# Reading an antibody interface on a LexA family regulator

The target is a LexA family transcriptional regulator from Paenibacillus mucilaginosus, possibly just one domain of it. Its site spans two helical stretches, the acidic loop between them and a few nearby loop residues.

Target sequence: MSGQDVHAAGTAPEEHEFVYVHQGDTLWEIASEYAPDEDIRDYIDEIKKLNGLKSSALQTGQKLLLP

The binder is an antibody Fv with a heavy chain (HC) and a light chain (LC), numbered sequentially along each chain shown.

Starting design: VH: QVQLVQSGAEVKKPGSSVKVSCKASGGSISKHAIGWVRQAPGQGLEWVGSVKLSRDTTNYARKFQGRVTITADKSSNIAYMELTSLRFEDTAVYYCAREPLYRPKKRNELSPDDMEVWGQGTTVTVSS VL: QSALTQPPSASGSPGQSVTISCTGTYNDVGRLEILSWYQQHAGKVPKLMIFEVSKRASGVPDRFSGSKSGNTASLTVSGLQAEDEADYYCSSYDFDDKTYVFGGGTKLTVL

This is the structural model for those sequences.
Amino acid sequence: MSGQDVHAAGTAPEEHEFVYVHQGDTLWEIASEYAPDEDIRDYIDEIKKLNGLKSSALQTGQKLLLP
Amino acid sequence: QVQLVQSGAEVKKPGSSVKVSCKASGGSISKHAIGWVRQAPGQGLEWVGSVKLSRDTTNYARKFQGRVTITADKSSNIAYMELTSLRFEDTAVYYCAREPLYRPKKRNELSPDDMEVWGQGTTVTVSS
Amino acid sequence: QSALTQPPSASGSPGQSVTISCTGTYNDVGRLEILSWYQQHAGKVPKLMIFEVSKRASGVPDRFSGSKSGNTASLTVSGLQAEDEADYYCSSYDFDDKTYVFGGGTKLTVL
Repeated sequence: MSGQDVHAAGTAPEEHEFVYVHQGDTLWEIASEYAPDEDIRDYIDEIKKLNGLKSSALQTGQKLLLP
Repeated sequence: QVQLVQSGAEVKKPGSSVKVSCKASGGSISKHAIGWVRQAPGQGLEWVGSVKLSRDTTNYARKFQGRVTITADKSSNIAYMELTSLRFEDTAVYYCAREPLYRPKKRNELSPDDMEVWGQGTTVTVSS
Repeated sequence: QSALTQPPSASGSPGQSVTISCTGTYNDVGRLEILSWYQQHAGKVPKLMIFEVSKRASGVPDRFSGSKSGNTASLTVSGLQAEDEADYYCSSYDFDDKTYVFGGGTKLTVL
């Protein structure tokens, strides 16, 4: 069984789920898909804090931790 | 239904301060941001700043940074905007608004709690 | 003055369609991901018509539609009626500063 799940890091209590940024992805689009039932703007702020982002601009191939 | 009721009109001298209140009734604003928008006579809408009540965070338009303070009291459902060092060009109607919630893609329909609501406006006149 | 540019005026005859543009000049604001349109009749409180580019607010008729292409958002009012005569403002959210900005407004006249 080829067994790489690119989107899984593991389920340890202190680990976060993550995604890799694809060409053309925006923080809005990613947050819109994964946000819990809360304002997407708040989730974007949490993503930025968790990943140490200073800007909402993303780079293709970047690993983005999800809160 | 949520209604936003603002404090009454104010006449102020240059160099003084004004504090406008915005009380929500008929519903909670605890998950929302309360924004402030002003409109000078014959002019367009200008965003001043906001407070997110659940996170007690504020953001101000650069033009107002250093002169405006926006606060909220979750227990009373009241938001406030204070503008200091008033100038003649600060003469305007000041609106509060409960900003909409932008929910995840899995919701297709805007609920009443997600909807933007505006206060009636507060006229602030700065004159000598 | 504004990071969002609108034409100062627009006009149309009853039953026609009119499109009002809103063009962003900054990268984050120009993405227009949270772009709203407001209607304001003279002496009245602004009313949200469109949010998130193309979603109609509750109670807004479907003859109001929003779209975007590149850095330009458009509000289209079809089947123009006399009560559509008003000022129209776009607004957008800057995700870096967590601030809003309004366009300068467009006065729509129904001829």

All structures and binding outcomes here are computed, and none has been tested by experiment. Each step makes one or more substitutions in the incumbent, the best design so far.

## The base of HC CDR3 and its neighbours

Step 1 is HC K105N/LC Y100Q. HC Lys105 rests against target Ser32, their backbones hydrogen-bonded, while LC Tyr100 hydrogen-bonds to target Arg41. Would swapping the starting design for this variant improve predicted binding?

Result: No, it is a lateral change, and the incumbent stays. Neither new residue keeps a steady contact, though HC Pro104 now meets target Pro36. The lost interactions seem dispensable, or the new one offsets them.

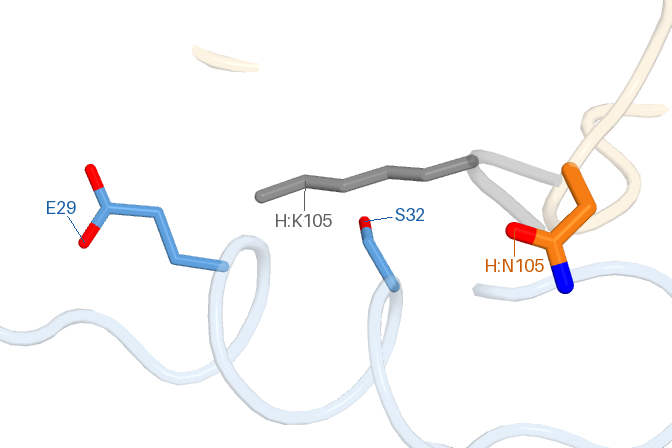
HC K105N beside target Glu29 and Ser32, with the old side chain gray, the new one orange and target residues blue. Dashes in these pictures mark polar contacts in a single prediction; the text counts only contacts that most of the models share.

Step 2 is HC P100I. The proline's backbone hydrogen-bonds to target Arg41. How does binding shift, if at all, with isoleucine here?

Result: Predicted binding shifts sharply upward, and this variant becomes the incumbent. HC Ile100 makes the same backbone bond, so the contacts do not explain the gain. Proline restricts the backbone, and isoleucine may let the loop settle more comfortably or support it better from within.

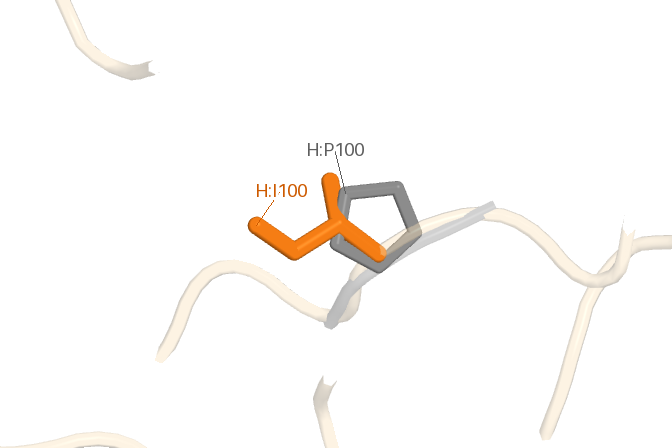
HC P100I, with no target residue near enough to be drawn.

Step 3 is HC I100P/LC R31N. HC Ile100 holds that backbone bond to target Arg41, and LC Arg31 only grazes target Ser56. What is the verdict: tighter, looser or the same?

Result: Much looser, by prediction, so the incumbent stays. The proline keeps the backbone bond, and LC Asn31 has no lasting contact. Undoing the previous substitution is probably enough to account for the loss, although the LC substitution may contribute.

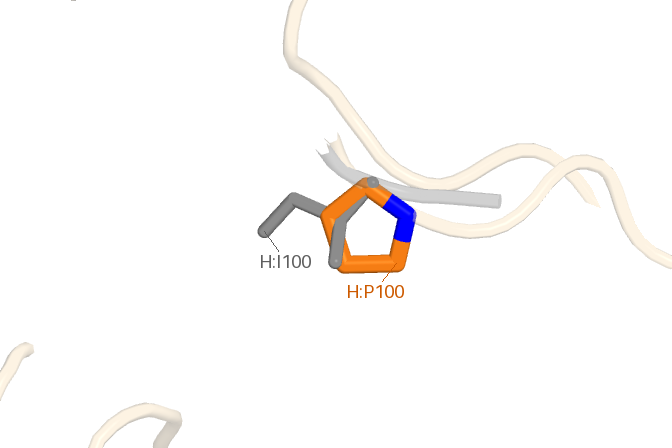
HC I100P, with no target residue within drawing distance.

Step 4 is HC I100Y/LC K98H. HC Ile100 bonds to target Arg41 as before, and LC Lys98 only just reaches target Asp45 in this incumbent. Does the variant lose affinity?

Result: Yes, much predicted affinity is lost, and neither substitution is kept. LC His98 hydrogen-bonds to target Asp45, but the binder shifts position, HC Tyr100 finds no stable contact, and LC Ile34 leaves target Arg41. A bulky ring may fit poorly at the base of the HC loop, though this pair cannot assign the blame.

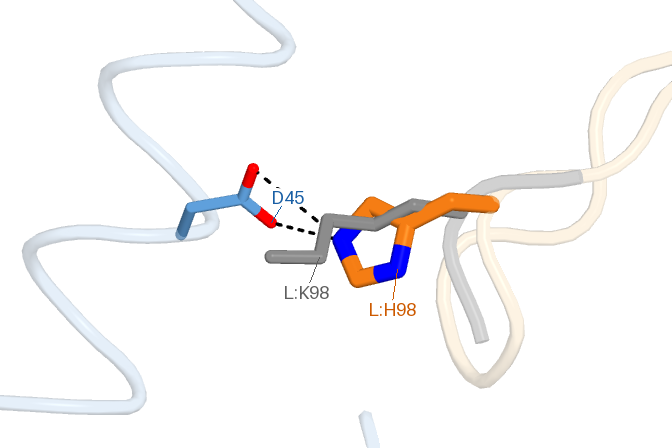
LC K98H beside target Asp45.

## The aromatic residues around target Trp28 and Arg41

Step 5 is HC Y102K. The tyrosine lies against target Trp28 and Arg41, and its backbone hydrogen-bonds to target Asp39 and the backbone of Ile40. Might lysine make this a weaker binder?

Result: Yes, a far weaker one in the prediction, and the tyrosine stays. The model no longer places the binder with confidence, so there are no new contacts to trust. Lysine lacks a flat packing surface and would bring positive charge near target Arg41, both plausible reasons for the loss.

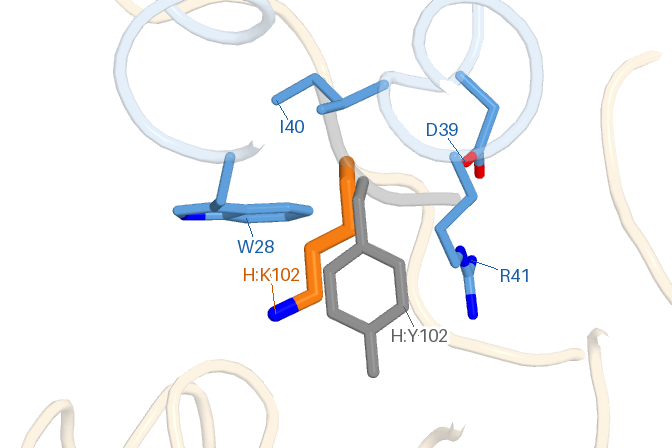
HC Y102K among target Trp28, Asp39, Ile40 and Arg41.

Step 6 is HC Y102N, which puts a small, neutral amide in place of the same ring against target Trp28 and Arg41. Is binding up, down or flat?

Result: Predicted binding is far down, and the incumbent holds. The binder moves, leaving HC Asn102 brushing target His22 and Tyr34. HC Ile100 loses its bond to target Arg41, HC Lys105 its packing against Ser32, and LC Glu33 its bond to Thr26. Since a neutral replacement also fares badly, the missing ring is a likelier common cause than charge.

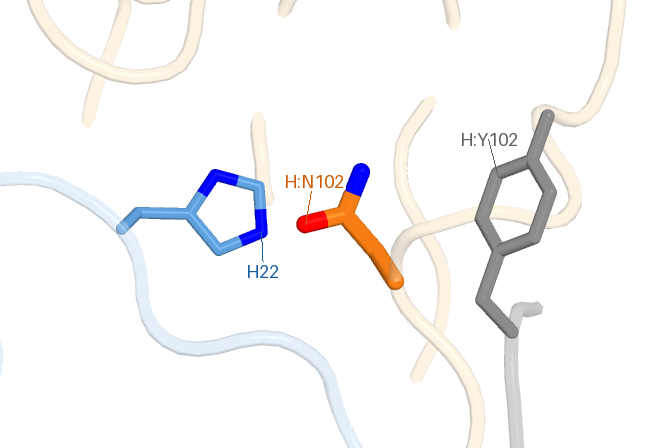
HC Y102N near target His22, with the old binder laid onto the new pose.

Step 7 is LC Y93T. This tyrosine also presses against target Arg41. Would trading the incumbent for the threonine variant improve binding?

Result: No, it is a large predicted setback, and the substitution is dropped. No reliable arrangement of the complex emerges. Aromatic rings pack well against arginine's flat, charged end, and threonine is probably too short to offer that support.

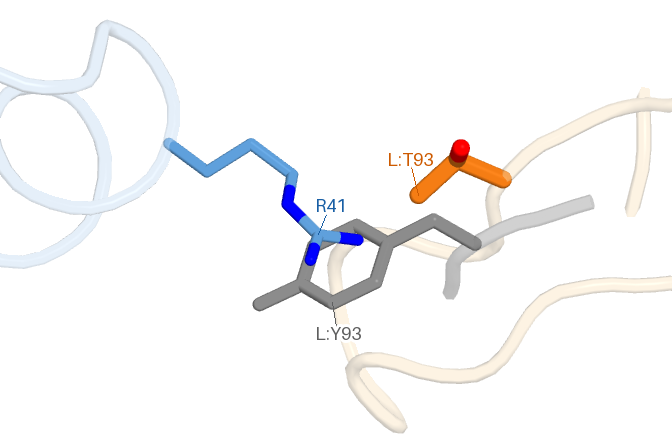
LC Y93T beside target Arg41.

Step 8 is LC F95L. The phenylalanine sits against target Trp28 and Ile44, with a backbone hydrogen bond to Lys48. Which way, if any, does binding shift?

Result: It shifts upward in the prediction, giving a new incumbent. LC Leu95 still packs against target Trp28 and Ile44 and adds Ser56, while LC Glu52 gains a hydrogen bond to Trp28. There are costs: the backbone bond to target Lys48 goes, HC Arg55 loses its salt bridges to target Glu38 and Asp42, and target Arg41 parts from LC Ile34 and lies near the positive HC Lys52. Leucine may fit this hydrophobic patch well enough to outweigh them.

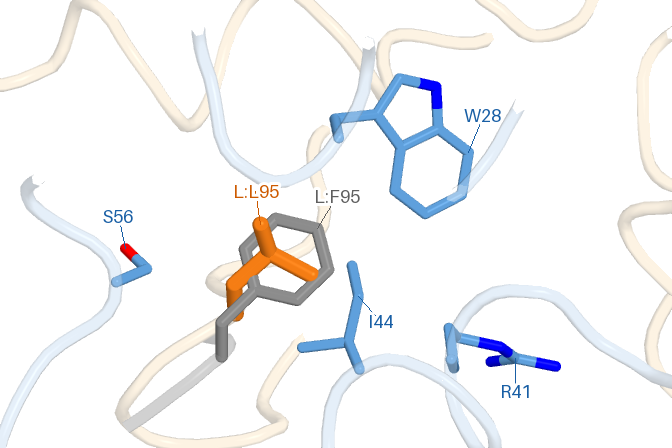
LC F95L among target Trp28, Arg41, Ile44 and Ser56.

## LC CDR1 and the target's acidic loop

Step 9 is HC R107K/LC E33K. HC Arg107 packs against target Asp37 and forms a salt bridge with it. LC Glu33 hydrogen-bonds to target Thr26, touches Thr26 and Trp28, and sits near the similarly charged Glu29. Is binding tighter, looser or unchanged?

Result: Looser, as modelled, so the incumbent remains. LC Lys33 forms a salt bridge with target Glu29, and HC Arg55 regains its lost bridges. However, the old LC Glu33 contacts vanish, HC Lys107 scarcely reaches target Asp37, and HC Leu101 comes off Asp39. Better charge pairing apparently fails to repay the lost contacts, though neither substitution is tested alone.

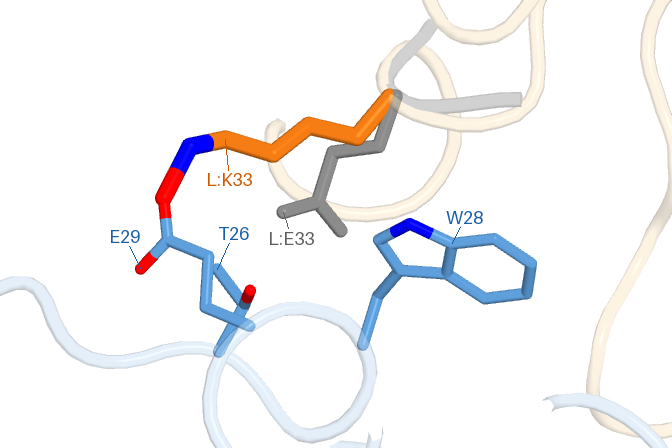
LC E33K beside target Thr26, Trp28 and Glu29.

Step 10 is HC L101I/LC I34G. HC Leu101 leans on target Asp39, and LC Ile34 on target Trp28. Does this variant lose affinity?

Result: No, it gains predicted affinity, and both substitutions enter the incumbent. HC Ile101 keeps the contact with target Asp39, while LC Gly34 hardly meets Trp28. HC Arg55 recovers its bridge to target Asp42, and HC Lys52 is no longer close to target Arg41. Removing bulk may help the loops settle, but the credit belongs to the pair.

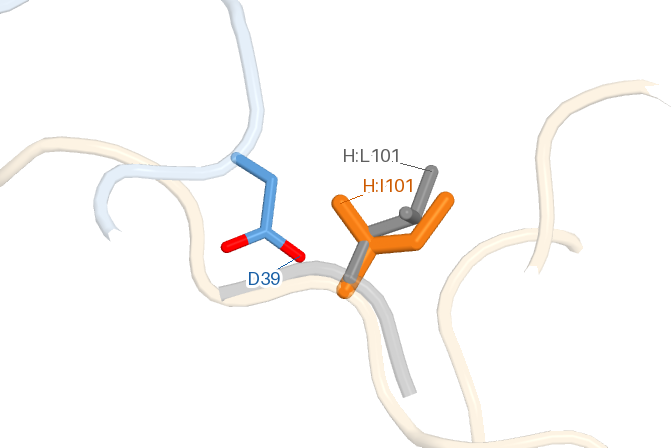
HC L101I beside target Asp39.

Step 11 is LC E33L/LC Y93W. The glutamate lies against target Thr26 and Trp28, close to Glu29, and the tyrosine against target Arg41. Might these substitutions weaken the binder?

Result: Not weaker, just about equivalent by prediction, and the incumbent stays. LC Leu33 packs against target Thr26, Trp28 and Glu29, and LC Trp93 against Arg41. HC Arg55 gains a bridge to target Glu38 and HC Tyr102 packs against Asp39, but HC Lys52 again approaches target Arg41. Set beside the threonine variant, this suggests that LC position 93 needs a ring but accepts a larger one.

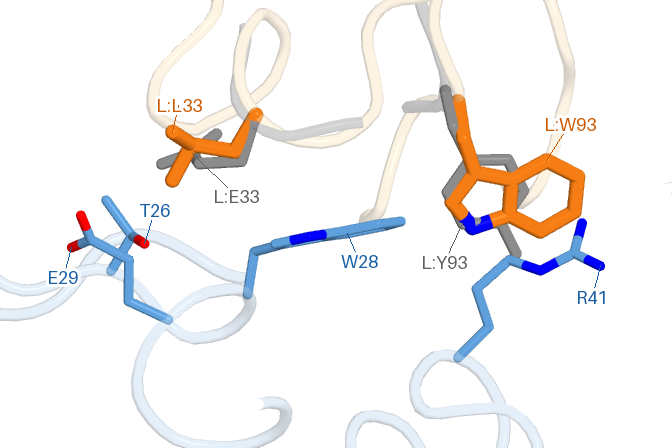
LC E33L/LC Y93W with target Thr26, Trp28, Glu29 and Arg41.

Step 12 is HC Y102F/HC R103H. The tyrosine contacts target Trp28, Ile40 and Arg41, with backbone bonds to Asp39 and Ile40. The arginine forms a salt bridge with target Asp37 and hydrogen-bonds to its backbone. Does binding go up, go down or stay flat?

Result: Down, in the prediction, and the pair is set aside. HC Phe102 reproduces the tyrosine's contacts, but HC His103 only skims target Asp37, Glu38 and Ile40. HC Pro104 and Arg107 also stop packing against target Asp37. The shorter, mostly neutral histidine is the likelier cause, though a role for the tyrosine hydroxyl is not excluded.

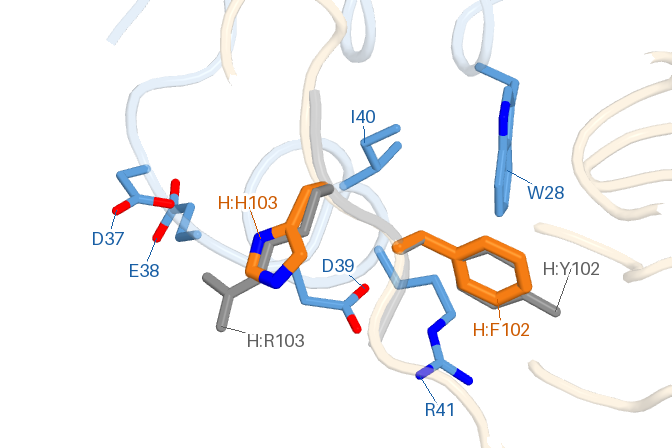
HC Y102F/HC R103H with target Trp28, Asp37, Glu38, Asp39, Ile40 and Arg41.

## The LC loops along the target's helices

Step 13 is LC Y100Q alone. The tyrosine hydrogen-bonds to target Arg41. Would this variant be an improvement on the incumbent?

Result: No, predicted binding is about level, and the tyrosine is retained. LC Gln100 makes no persistent contact, and HC Arg103 loses its bond to the backbone of target Asp37. Meanwhile HC Tyr102 packs against target Asp39, LC Arg31 meets Ala57, and LC Lys68 bridges to Glu29. As in step 1, the tyrosine's hydrogen bond looks replaceable.

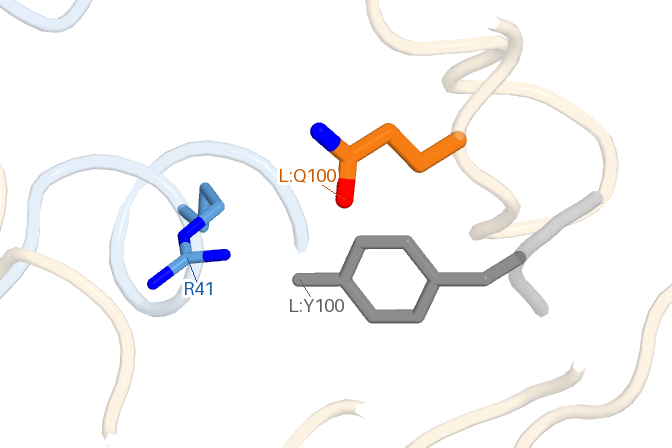
LC Y100Q beside target Arg41.

Step 14 is LC G34Y/LC K98T. The glycine is only in glancing contact with target Trp28, and the lysine forms a salt bridge with target Asp45. How does binding shift, if it does?

Result: The predicted shift is downward, so the incumbent stands. LC Tyr34 packs against target Trp28, but LC Thr98 hardly reaches Asp45, which now pairs with HC Lys52. LC Asp96 also loses its bridge to target Lys48 and its packing against Ser56. Added bulk, lost charge or both may unsettle LC CDR3.

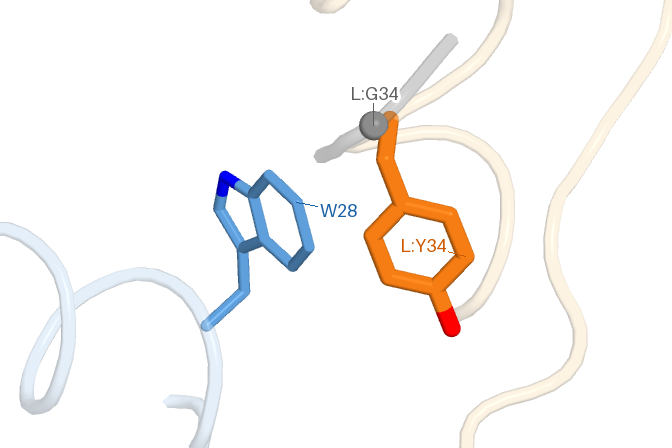
LC G34Y beside target Trp28.

Step 15 is LC E33D/LC K98H. The glutamate touches target Thr26 and Trp28 near Glu29, and the lysine bridges to target Asp45. What is the verdict here: tighter, looser or the same?

Result: About the same, as predicted, and the incumbent is kept. LC Asp33 packs only against target Trp28, while LC His98 rests against Asp45 and hydrogen-bonds to it. That bond may stand in for the salt bridge, which also makes HC I100Y the likelier source of the loss in step 4.

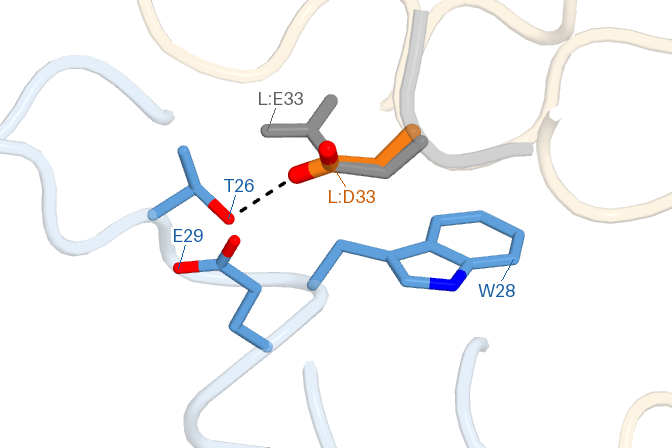
LC E33D beside target Thr26, Trp28 and Glu29.

## The interface as a whole

The best design is the incumbent from step 10, carrying HC P100I/HC L101I/LC I34G/LC F95L. It is predicted to bind far better than the start, and its interface is modelled with confidence.

Final design: VH: QVQLVQSGAEVKKPGSSVKVSCKASGGSISKHAIGWVRQAPGQGLEWVGSVKLSRDTTNYARKFQGRVTITADKSSNIAYMELTSLRFEDTAVYYCAREIIYRPKKRNELSPDDMEVWGQGTTVTVSS VL: QSALTQPPSASGSPGQSVTISCTGTYNDVGRLEGLSWYQQHAGKVPKLMIFEVSKRASGVPDRFSGSKSGNTASLTVSGLQAEDEADYYCSSYDLDDKTYVFGGGTKLTVL

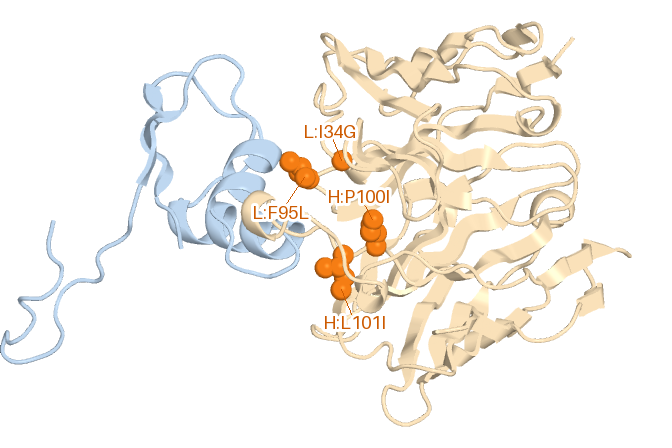
The final complex, with the target pale blue, the binder pale orange and side chains that differ from the start as orange spheres.

What does this target want from a binder? The predictions favor aromatic rings at HC 102 and LC 93 around target Arg41, with the HC ring also covering target Trp28. They favor isoleucine over proline at HC 100, and leucine over phenylalanine at LC 95 against target Trp28 and Ile44. Isoleucine at HC 101 and glycine at LC 34 are favored as a pair.

On the less certain evidence of paired substitutions, they favor arginines at HC 103 and 107 for target Asp37, and a side chain at LC 98 that can bond to target Asp45. HC 105 and LC 100 appear tolerant, as does LC 33 toward leucine or aspartate. The predictions argue against replacing the central rings with small polar side chains, against lysine at HC 102, and more tentatively against bulky rings at HC 100 or LC 34.